Substitutions in a nanobody designed against a periplasmic heavy metal sensor

The target was a periplasmic heavy metal sensor from Alphaproteobacteria, or possibly one domain of it.

Target sequence: MTEDQRTRVQELHAAMQAEAIPLGERLITQETDLDRQFATKAVTPVSLQAATAEIGATQAALRLAHLRYHLSTLDVLTPEQGRRYGELRGYQASGGHGHGHKGHH

Starting nanobody, numbered sequentially along the chain: EVQLVESGGGLVQTGDSLRLSCAASGSTFDDFLAAWFRQAPGKQRELVARVFGDGPPKYADFAKVRFTISRDTAKQTVYLQMSSLRPEDTAVYYCAVIAESDLYWGQGTQVTVSS

Structure prediction before any mutation:
């Protein structure tokens, strides 16, 4: 990458982080609240549906924030750099994704 | 699949220091929100510290002076350095990580501070 490309991508990255931090904190709060509902036996079918919908919306916003950053980064790079970026990022092939266990403590 | 393994807990005395570690396995990720939470018996889980990427950490008021969160991206590990420990710090400490859009929790590590 040229120095100008590097600077621009760093700006895009910082903007993504500023968006993602409050969403991540919200997700942690939402998951903790749902866990508390189960632990105190306060959960109901209605509260469960509402909580999972809120969690899903936050997760979607987080995914969008990260994908928007990658899309904007591709606009800064040359086509060859962009191809290599996609390979290093790992989103092009088999969906090298981490389907980890979540909220299980 | 991502798994988080906390370590470094134990029984210590008032005034001691302890370093907790949280190692991620299964996937490599560079930009994740990492946090430490703690839960004392009969109490709600509370934030201790969090950090996102290379950004500045945020601390709960009780942790600002005595605790330091840090990360080693090459080892996919998050640390909590605790100093000047007090009996009130006795709790199970949990590591939490948000990678992409998913939240992962560790199993917890017990910290017990005797007077």

Every structure and binding outcome described here was predicted by computation, and none was measured.

The first mutant carried G55->L in CDR2 of the nanobody, where the glycine had no lasting contact with the target. Predicted binding was essentially unchanged, and the starting design remained the incumbent, the best design so far. The leucine lay against target Q17, and binder L33 picked up target I21. Evidently there was room for a larger side chain here, although the added contacts brought no clear benefit.

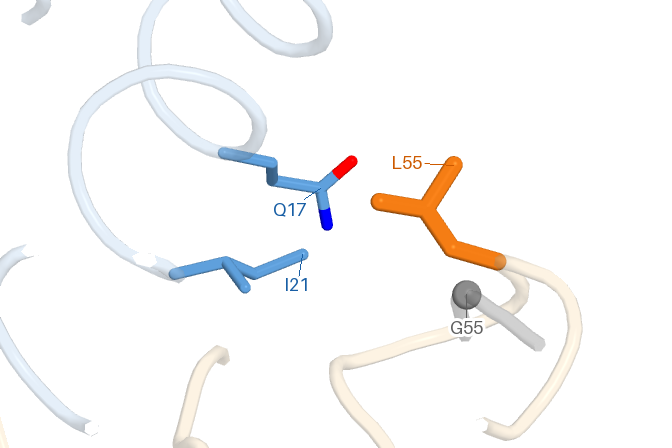
G55->L is shown with target Q17 and I21, with the old side chain in gray, the new one in orange and target residues in blue. Each close-up shows one of several predicted models, with close polar atoms joined by dashes; the text follows the consensus of the predictions, so the two can differ.

The next mutant combined S101->G and L103->F in CDR3. S101 had rested against target Q59 and hydrogen-bonded to it through the backbone, while L103 had touched target I28 and E31. Predicted affinity fell, and the pair was dropped. The glycine kept the backbone bond but lost the packing against Q59, and the phenylalanine reached target L27 as well as I28 and E31. A more flexible loop or an awkwardly large ring could have been responsible, and the two could not be told apart.

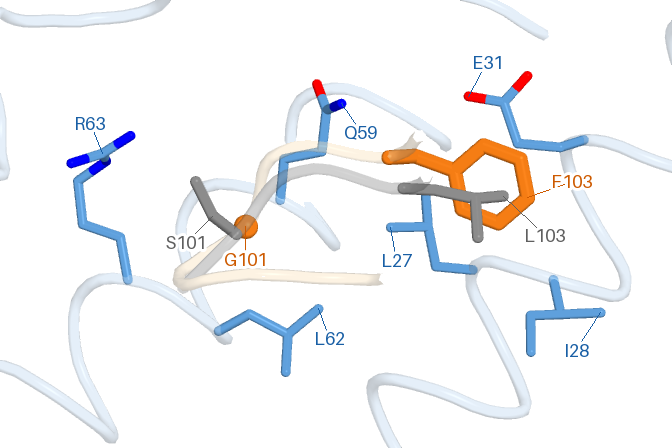
S101->G and L103->F are shown with target L27, I28, E31, Q59, L62 and R63.

In CDR2, F52->D replaced an aromatic ring that had lain across target Q17, A20 and I21. Predicted binding was far weaker, and the mutant was discarded. It could not be placed reliably on the target, so no new contacts could be read. A short, charged side chain was probably a poor substitute for a ring covering a largely nonpolar stretch of helix.

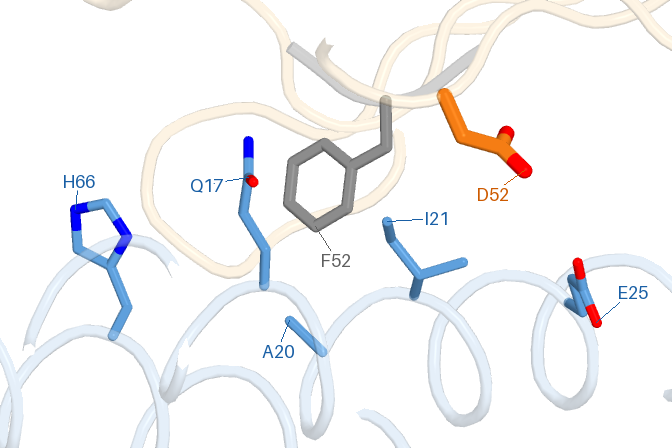
F52->D is shown with target Q17, A20, I21 and E25.

I98->L and S101->L were then made together in CDR3. I98 had sat against target G24, L27 and I28, and S101 against Q59. The result was a steep fall in predicted affinity, with no dependable model of the complex, and neither substitution was kept. Leucine branches farther from the backbone than isoleucine and is much bulkier than serine, so either change might have spoiled the fit of the loop.

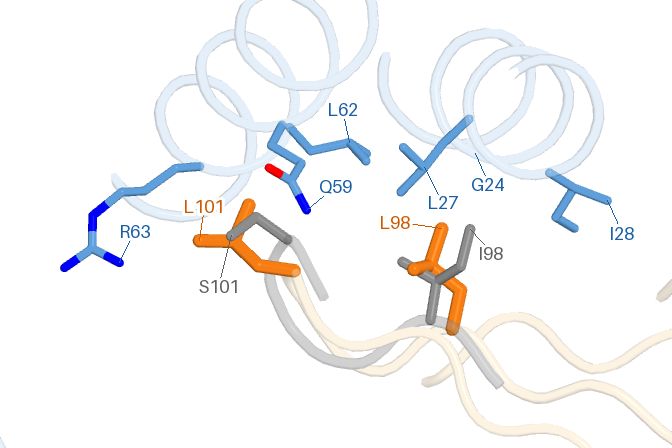
I98->L and S101->L are shown with target G24, L27, I28, Q59, L62 and R63.

Another double mutant joined D54->N in CDR2 with L103->N in CDR3. D54 had only grazed target Q17, whereas L103 had leaned on I28 and E31. Predicted binding weakened, and the incumbent stayed. The binding position was again too uncertain to interpret. Placing a polar amide beside the hydrophobic I28 was a plausible cause, but the loss of charge at binder position 54 could not be excluded.

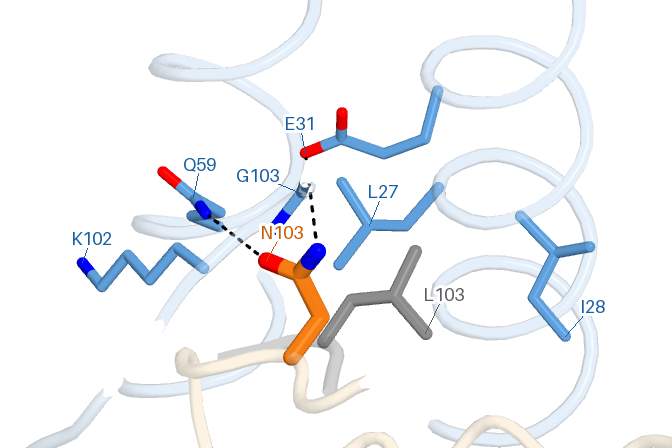
L103->N, from the mutant that also carried D54->N, is shown with target L27, I28, E31 and Q59.

A35->M lengthened a CDR1 side chain that had only just reached target I28. Predicted affinity rose, and this mutant became the incumbent. The methionine settled against I28, joining binder F37, I98, L103 and W105 around that residue. Binder L33 traded target G24 for I21, which binder R50 now also touched. The flexible, nonpolar methionine probably filled space that alanine had left empty in a hydrophobic cluster.

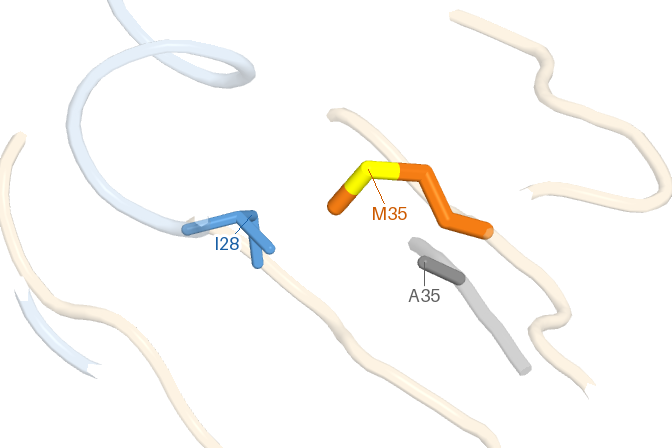
A35->M is shown with target I28.

On this background, R50->Y replaced a CDR2 arginine that had lain along target I21 and formed a salt bridge with target E25. Predicted binding was weaker, so the arginine stayed. The tyrosine touched both I21 and E25 and even made a hydrogen bond to the glutamate. A neutral hydroxyl apparently could not make up for the lost attraction between opposite charges.

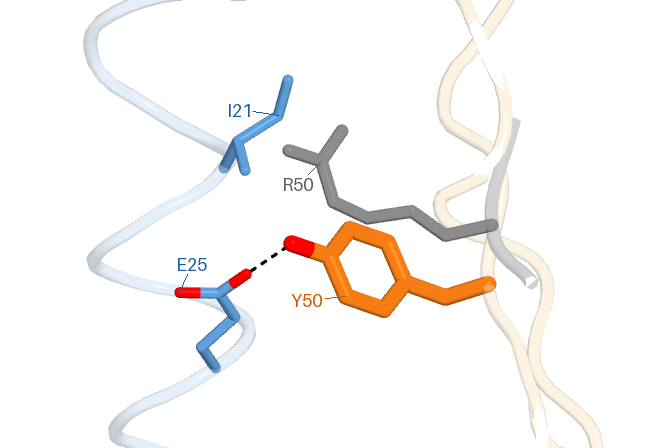
R50->Y is shown with target I21 and E25.

F29->E in CDR1 was next combined with G55->L in CDR2. Neither original residue had been in regular contact with the target. This time predicted binding was stronger, and both substitutions passed into the new incumbent. E29 lay against target R89 and formed a salt bridge with it, while L55 covered target Q17 and A18. Binder L33 regained G24, and binder F52 gave up a contact with M16 and a backbone hydrogen bond to Q17. Since G55->L alone had been neutral in the starting design, the new salt bridge was an attractive explanation. However, F29->E was never tested alone, so the credit belonged to the pair.

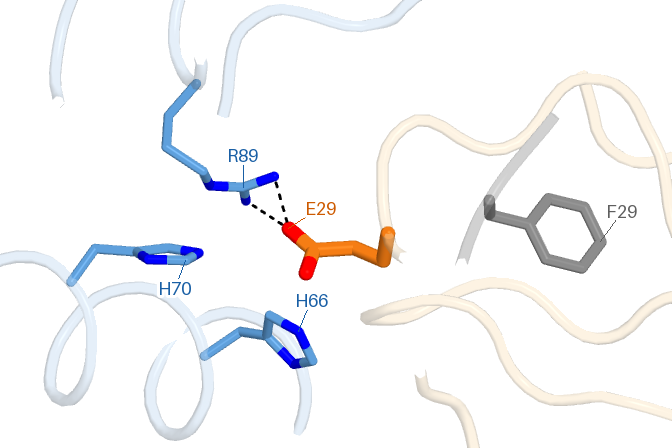
F29->E, from the mutant that also carried G55->L, is shown with target H66, H70 and R89.

I98->V removed a methyl group from the CDR3 residue facing target G24, L27 and I28. Predicted affinity hardly moved, and the isoleucine was retained. The valine held on to G24 alone, and binder D31 lost its packing against target H13. Valine shares the branching of isoleucine next to the backbone, which may have preserved the loop's shape well enough for the lost contacts to matter little.

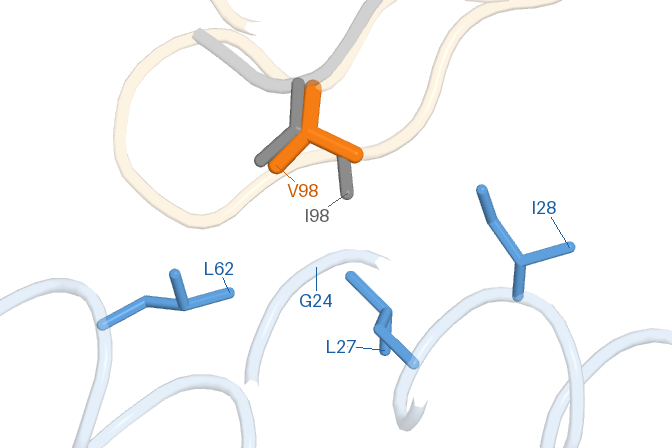
I98->V is shown with target G24, L27, I28 and L62.

At the neighboring position, A99->V enlarged a residue that had made no persistent contact with the target. The substitution strengthened predicted binding and was carried forward in the new incumbent. The valine did not engage the target either, so the contacts offered no explanation. It may have steadied CDR3 from within, but that remained conjecture.

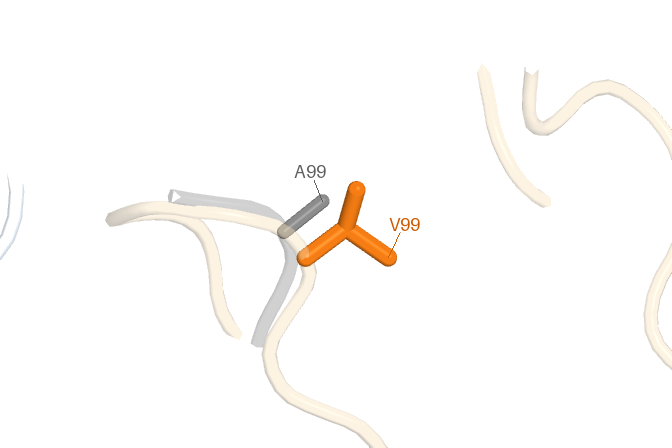
A99->V is shown, with no target residue near enough to be drawn.

D102->R reversed the charge of a CDR3 residue that had merely brushed target Q59. Predicted affinity dropped sharply, and the mutant was rejected. The arginine found no stable partner on the target, and binder S101 lost its backbone hydrogen bond to Q59. The aspartate may have helped hold the loop in position for that bond, a role that a long, positive side chain could not fill.

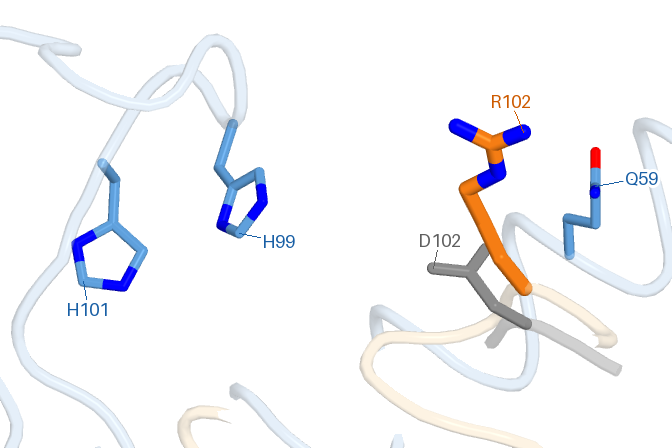
D102->R is shown with target Q59, H99 and H101.

F52->A removed the CDR2 ring, which in the incumbent rested on target Q17 and I21. Predicted binding was weaker, and F52 was kept. The alanine touched only I21, and the nanobody moved on the target. Binder L33 and R50 both came away from I21, and binder L55 came away from Q17. The ring therefore seemed to position its neighbors in addition to making contacts of its own.

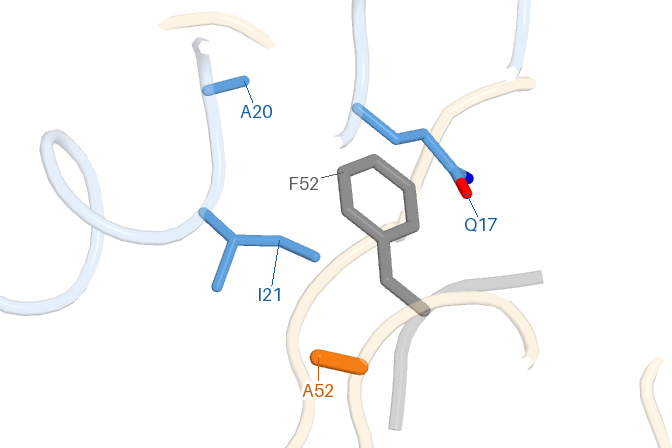
F52->A is shown with target Q17, A20 and I21.

D102->E lengthened the acidic residue at the fringe of target Q59 by one methylene group. There was no appreciable change in predicted affinity, and the incumbent kept its aspartate. The glutamate skimmed Q59 just as lightly. Together with the arginine mutant, this suggested that charge mattered more here than exact length.

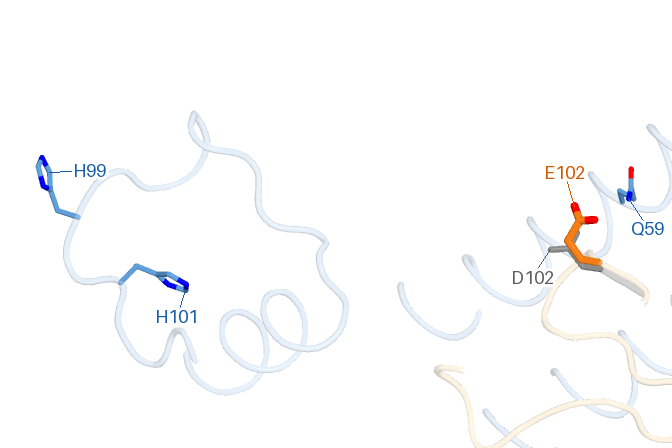
D102->E is shown with target Q59, H99 and H101.

In CDR1, D31->Y replaced an aspartate that had hydrogen-bonded to target H13 and Q17 and nestled against H13. Predicted binding became much weaker, and the substitution was abandoned. The tyrosine had no consistent contact with the target, and binder L33 and R50 lost their hold on I21. A bulky ring probably could not reproduce the close polar interactions of the small carboxylate.

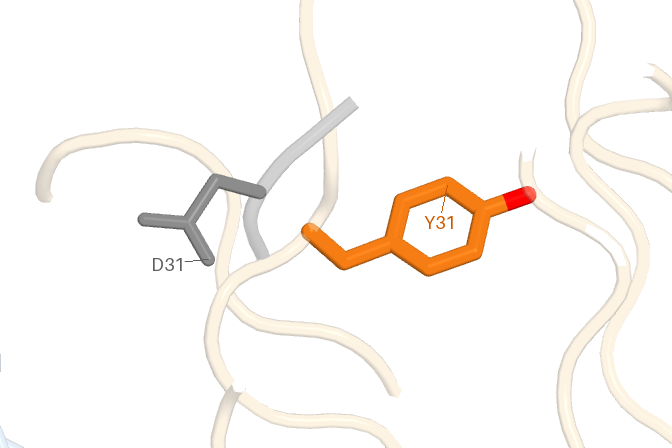
D31->Y is shown with the old binder laid onto the new pose and no target residue near enough to be drawn.

F52->A and I98->V were then tried together. In the incumbent, F52 touched target Q17 and I21, and I98 touched G24 and I28. Affinity was predicted to fall, and the pair was not adopted. The valine kept both contacts, but the alanine reached only I21 and the nanobody again sat differently. Binder F32 moved onto target A20, I21 and G24, while D31 lost its hydrogen bond to Q17, and L33 and R50 left I21. Given the two single mutants, the missing ring was the likely cause, and the new contacts of F32 did not compensate.

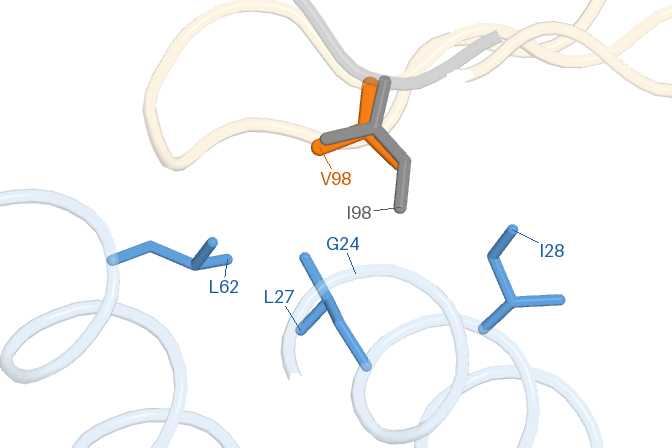
I98->V, from the mutant that also carried F52->A, is shown with target G24, L27, I28 and L62.

F52->I put a branched aliphatic side chain in place of the ring on target Q17 and I21. A large loss of predicted affinity followed, and the incumbent stood. The isoleucine touched I21 only. Binder L33 and R50 slipped off I21 and L55 off Q17, while contacts appeared between binder Q44 and target R36, R50 and E25, and S101 and R63. Hydrophobicity alone was apparently insufficient at this position.

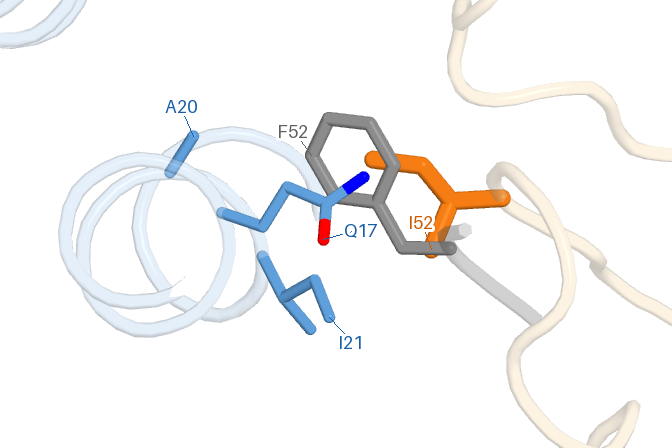
F52->I is shown with target Q17, A20 and I21.

E100->G and S101->N altered adjacent CDR3 residues. E100 had lain against target H66, and S101 had made its packing contact and backbone hydrogen bond with Q59. Predicted binding was much weaker, and both were discarded. The glycine came only within grazing distance of target L62 and H66. The asparagine kept the backbone bond and spread over Q59, L62 and R63, and binder D102 gained a hydrogen bond to Q59, but binder I98 lost I28. The loop may have rearranged at the expense of its hydrophobic packing, though neither substitution could be singled out.

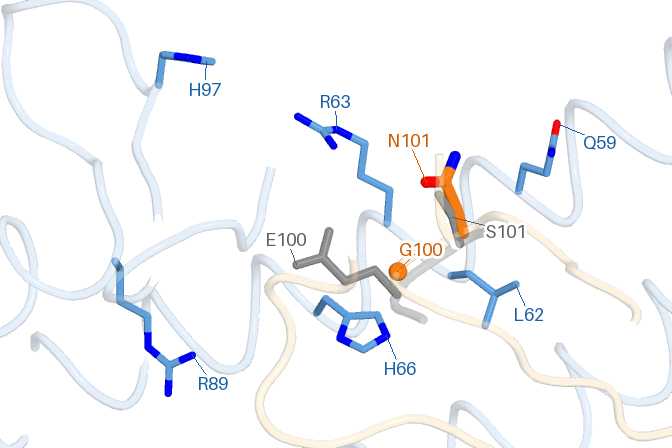
E100->G and S101->N are shown with target Q59, L62, R63 and H66.

F52->L set a leucine where the phenylalanine had covered target Q17 and I21. Predicted affinity fell steeply, so F52 remained. The leucine touched both of the same residues, although binder L33 lost I21 and binder D102 picked up target H104. These changes hardly accounted for so large a fall. With aspartate, alanine, isoleucine and leucine all scoring below phenylalanine in predicted binding, the flat ring itself seemed important. Size alone was not the explanation, because alanine had cost less than either larger aliphatic residue.

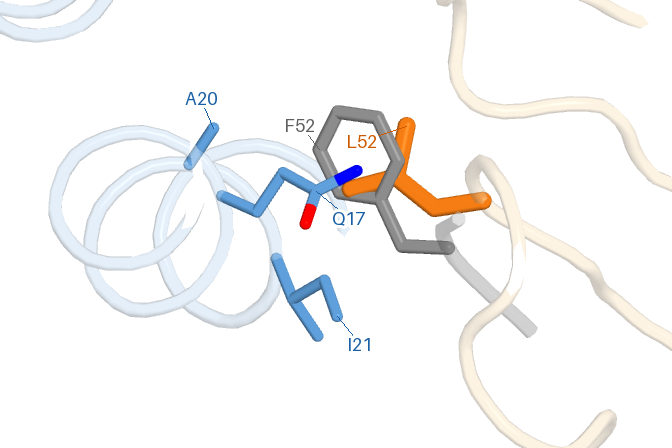
F52->L is shown with target Q17, A20 and I21.

D31->R placed a long, positive side chain where the aspartate had bonded to target H13 and Q17. The mutant was predicted to bind far more weakly and was set aside. The arginine still touched H13 and hydrogen-bonded to it, and binder F52 gained target A20, but the bond to Q17 was gone. As with tyrosine, the likely lesson was that this site suited a compact acidic residue able to engage both H13 and Q17.

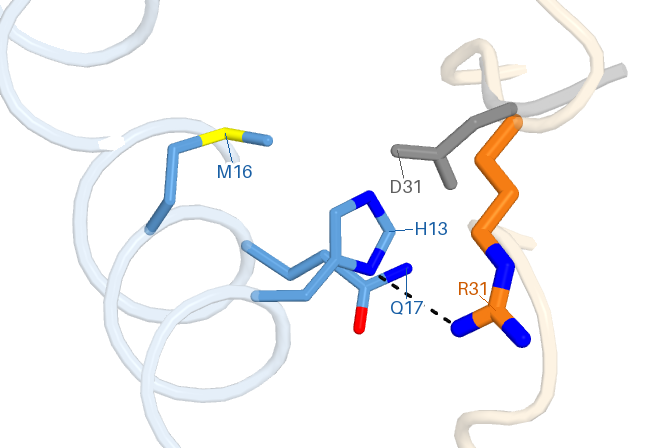
D31->R is shown with target H13, M16 and Q17.

The best design overall was the incumbent carrying F29->E, A35->M, G55->L and A99->V. Its predicted binding was far stronger than that of the starting nanobody, and its interface was modelled with confidence.

Final sequence: EVQLVESGGGLVQTGDSLRLSCAASGSTEDDFLAMWFRQAPGKQRELVARVFGDLPPKYADFAKVRFTISRDTAKQTVYLQMSSLRPEDTAVYYCAVIVESDLYWGQGTQVTVSS

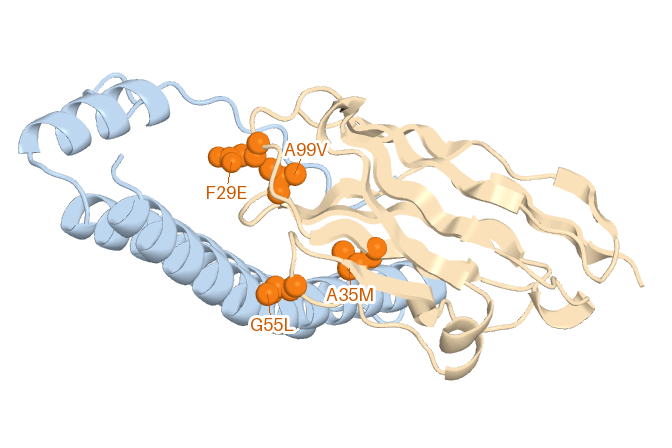
The whole final complex is shown with the target in pale blue, the binder in pale orange and the side chains that differ from the start as orange spheres.

Taken together, the predictions favored a hydrophobic cluster around target I28, supplied by binder M35, F37, I98, L103 and W105. Methionine did better than alanine at position 35, and valine was tolerated at 98. Along the same helix, target Q17 and I21 were best served by the aromatic ring of binder F52, flanked by L33 and L55.

Around this core, the predictions favored a short acid at binder position 31 for target H13 and Q17, and arginine at 50 for target E25. Glutamate at 29, paired with target R89, was favored in combination with L55. In CDR3, the preferred arrangement had valine at 99, E100 against target H66, S101 bonded through its backbone to target Q59, and either acidic residue at 102.

The changes to avoid, by these predictions, were a nonaromatic residue at binder position 52, a bulky or positive one at 31, tyrosine at 50 and arginine at 102. Every mutant that altered S101 or L103 also had weaker predicted binding, but each carried a second substitution, so the case for keeping those two residues was less certain.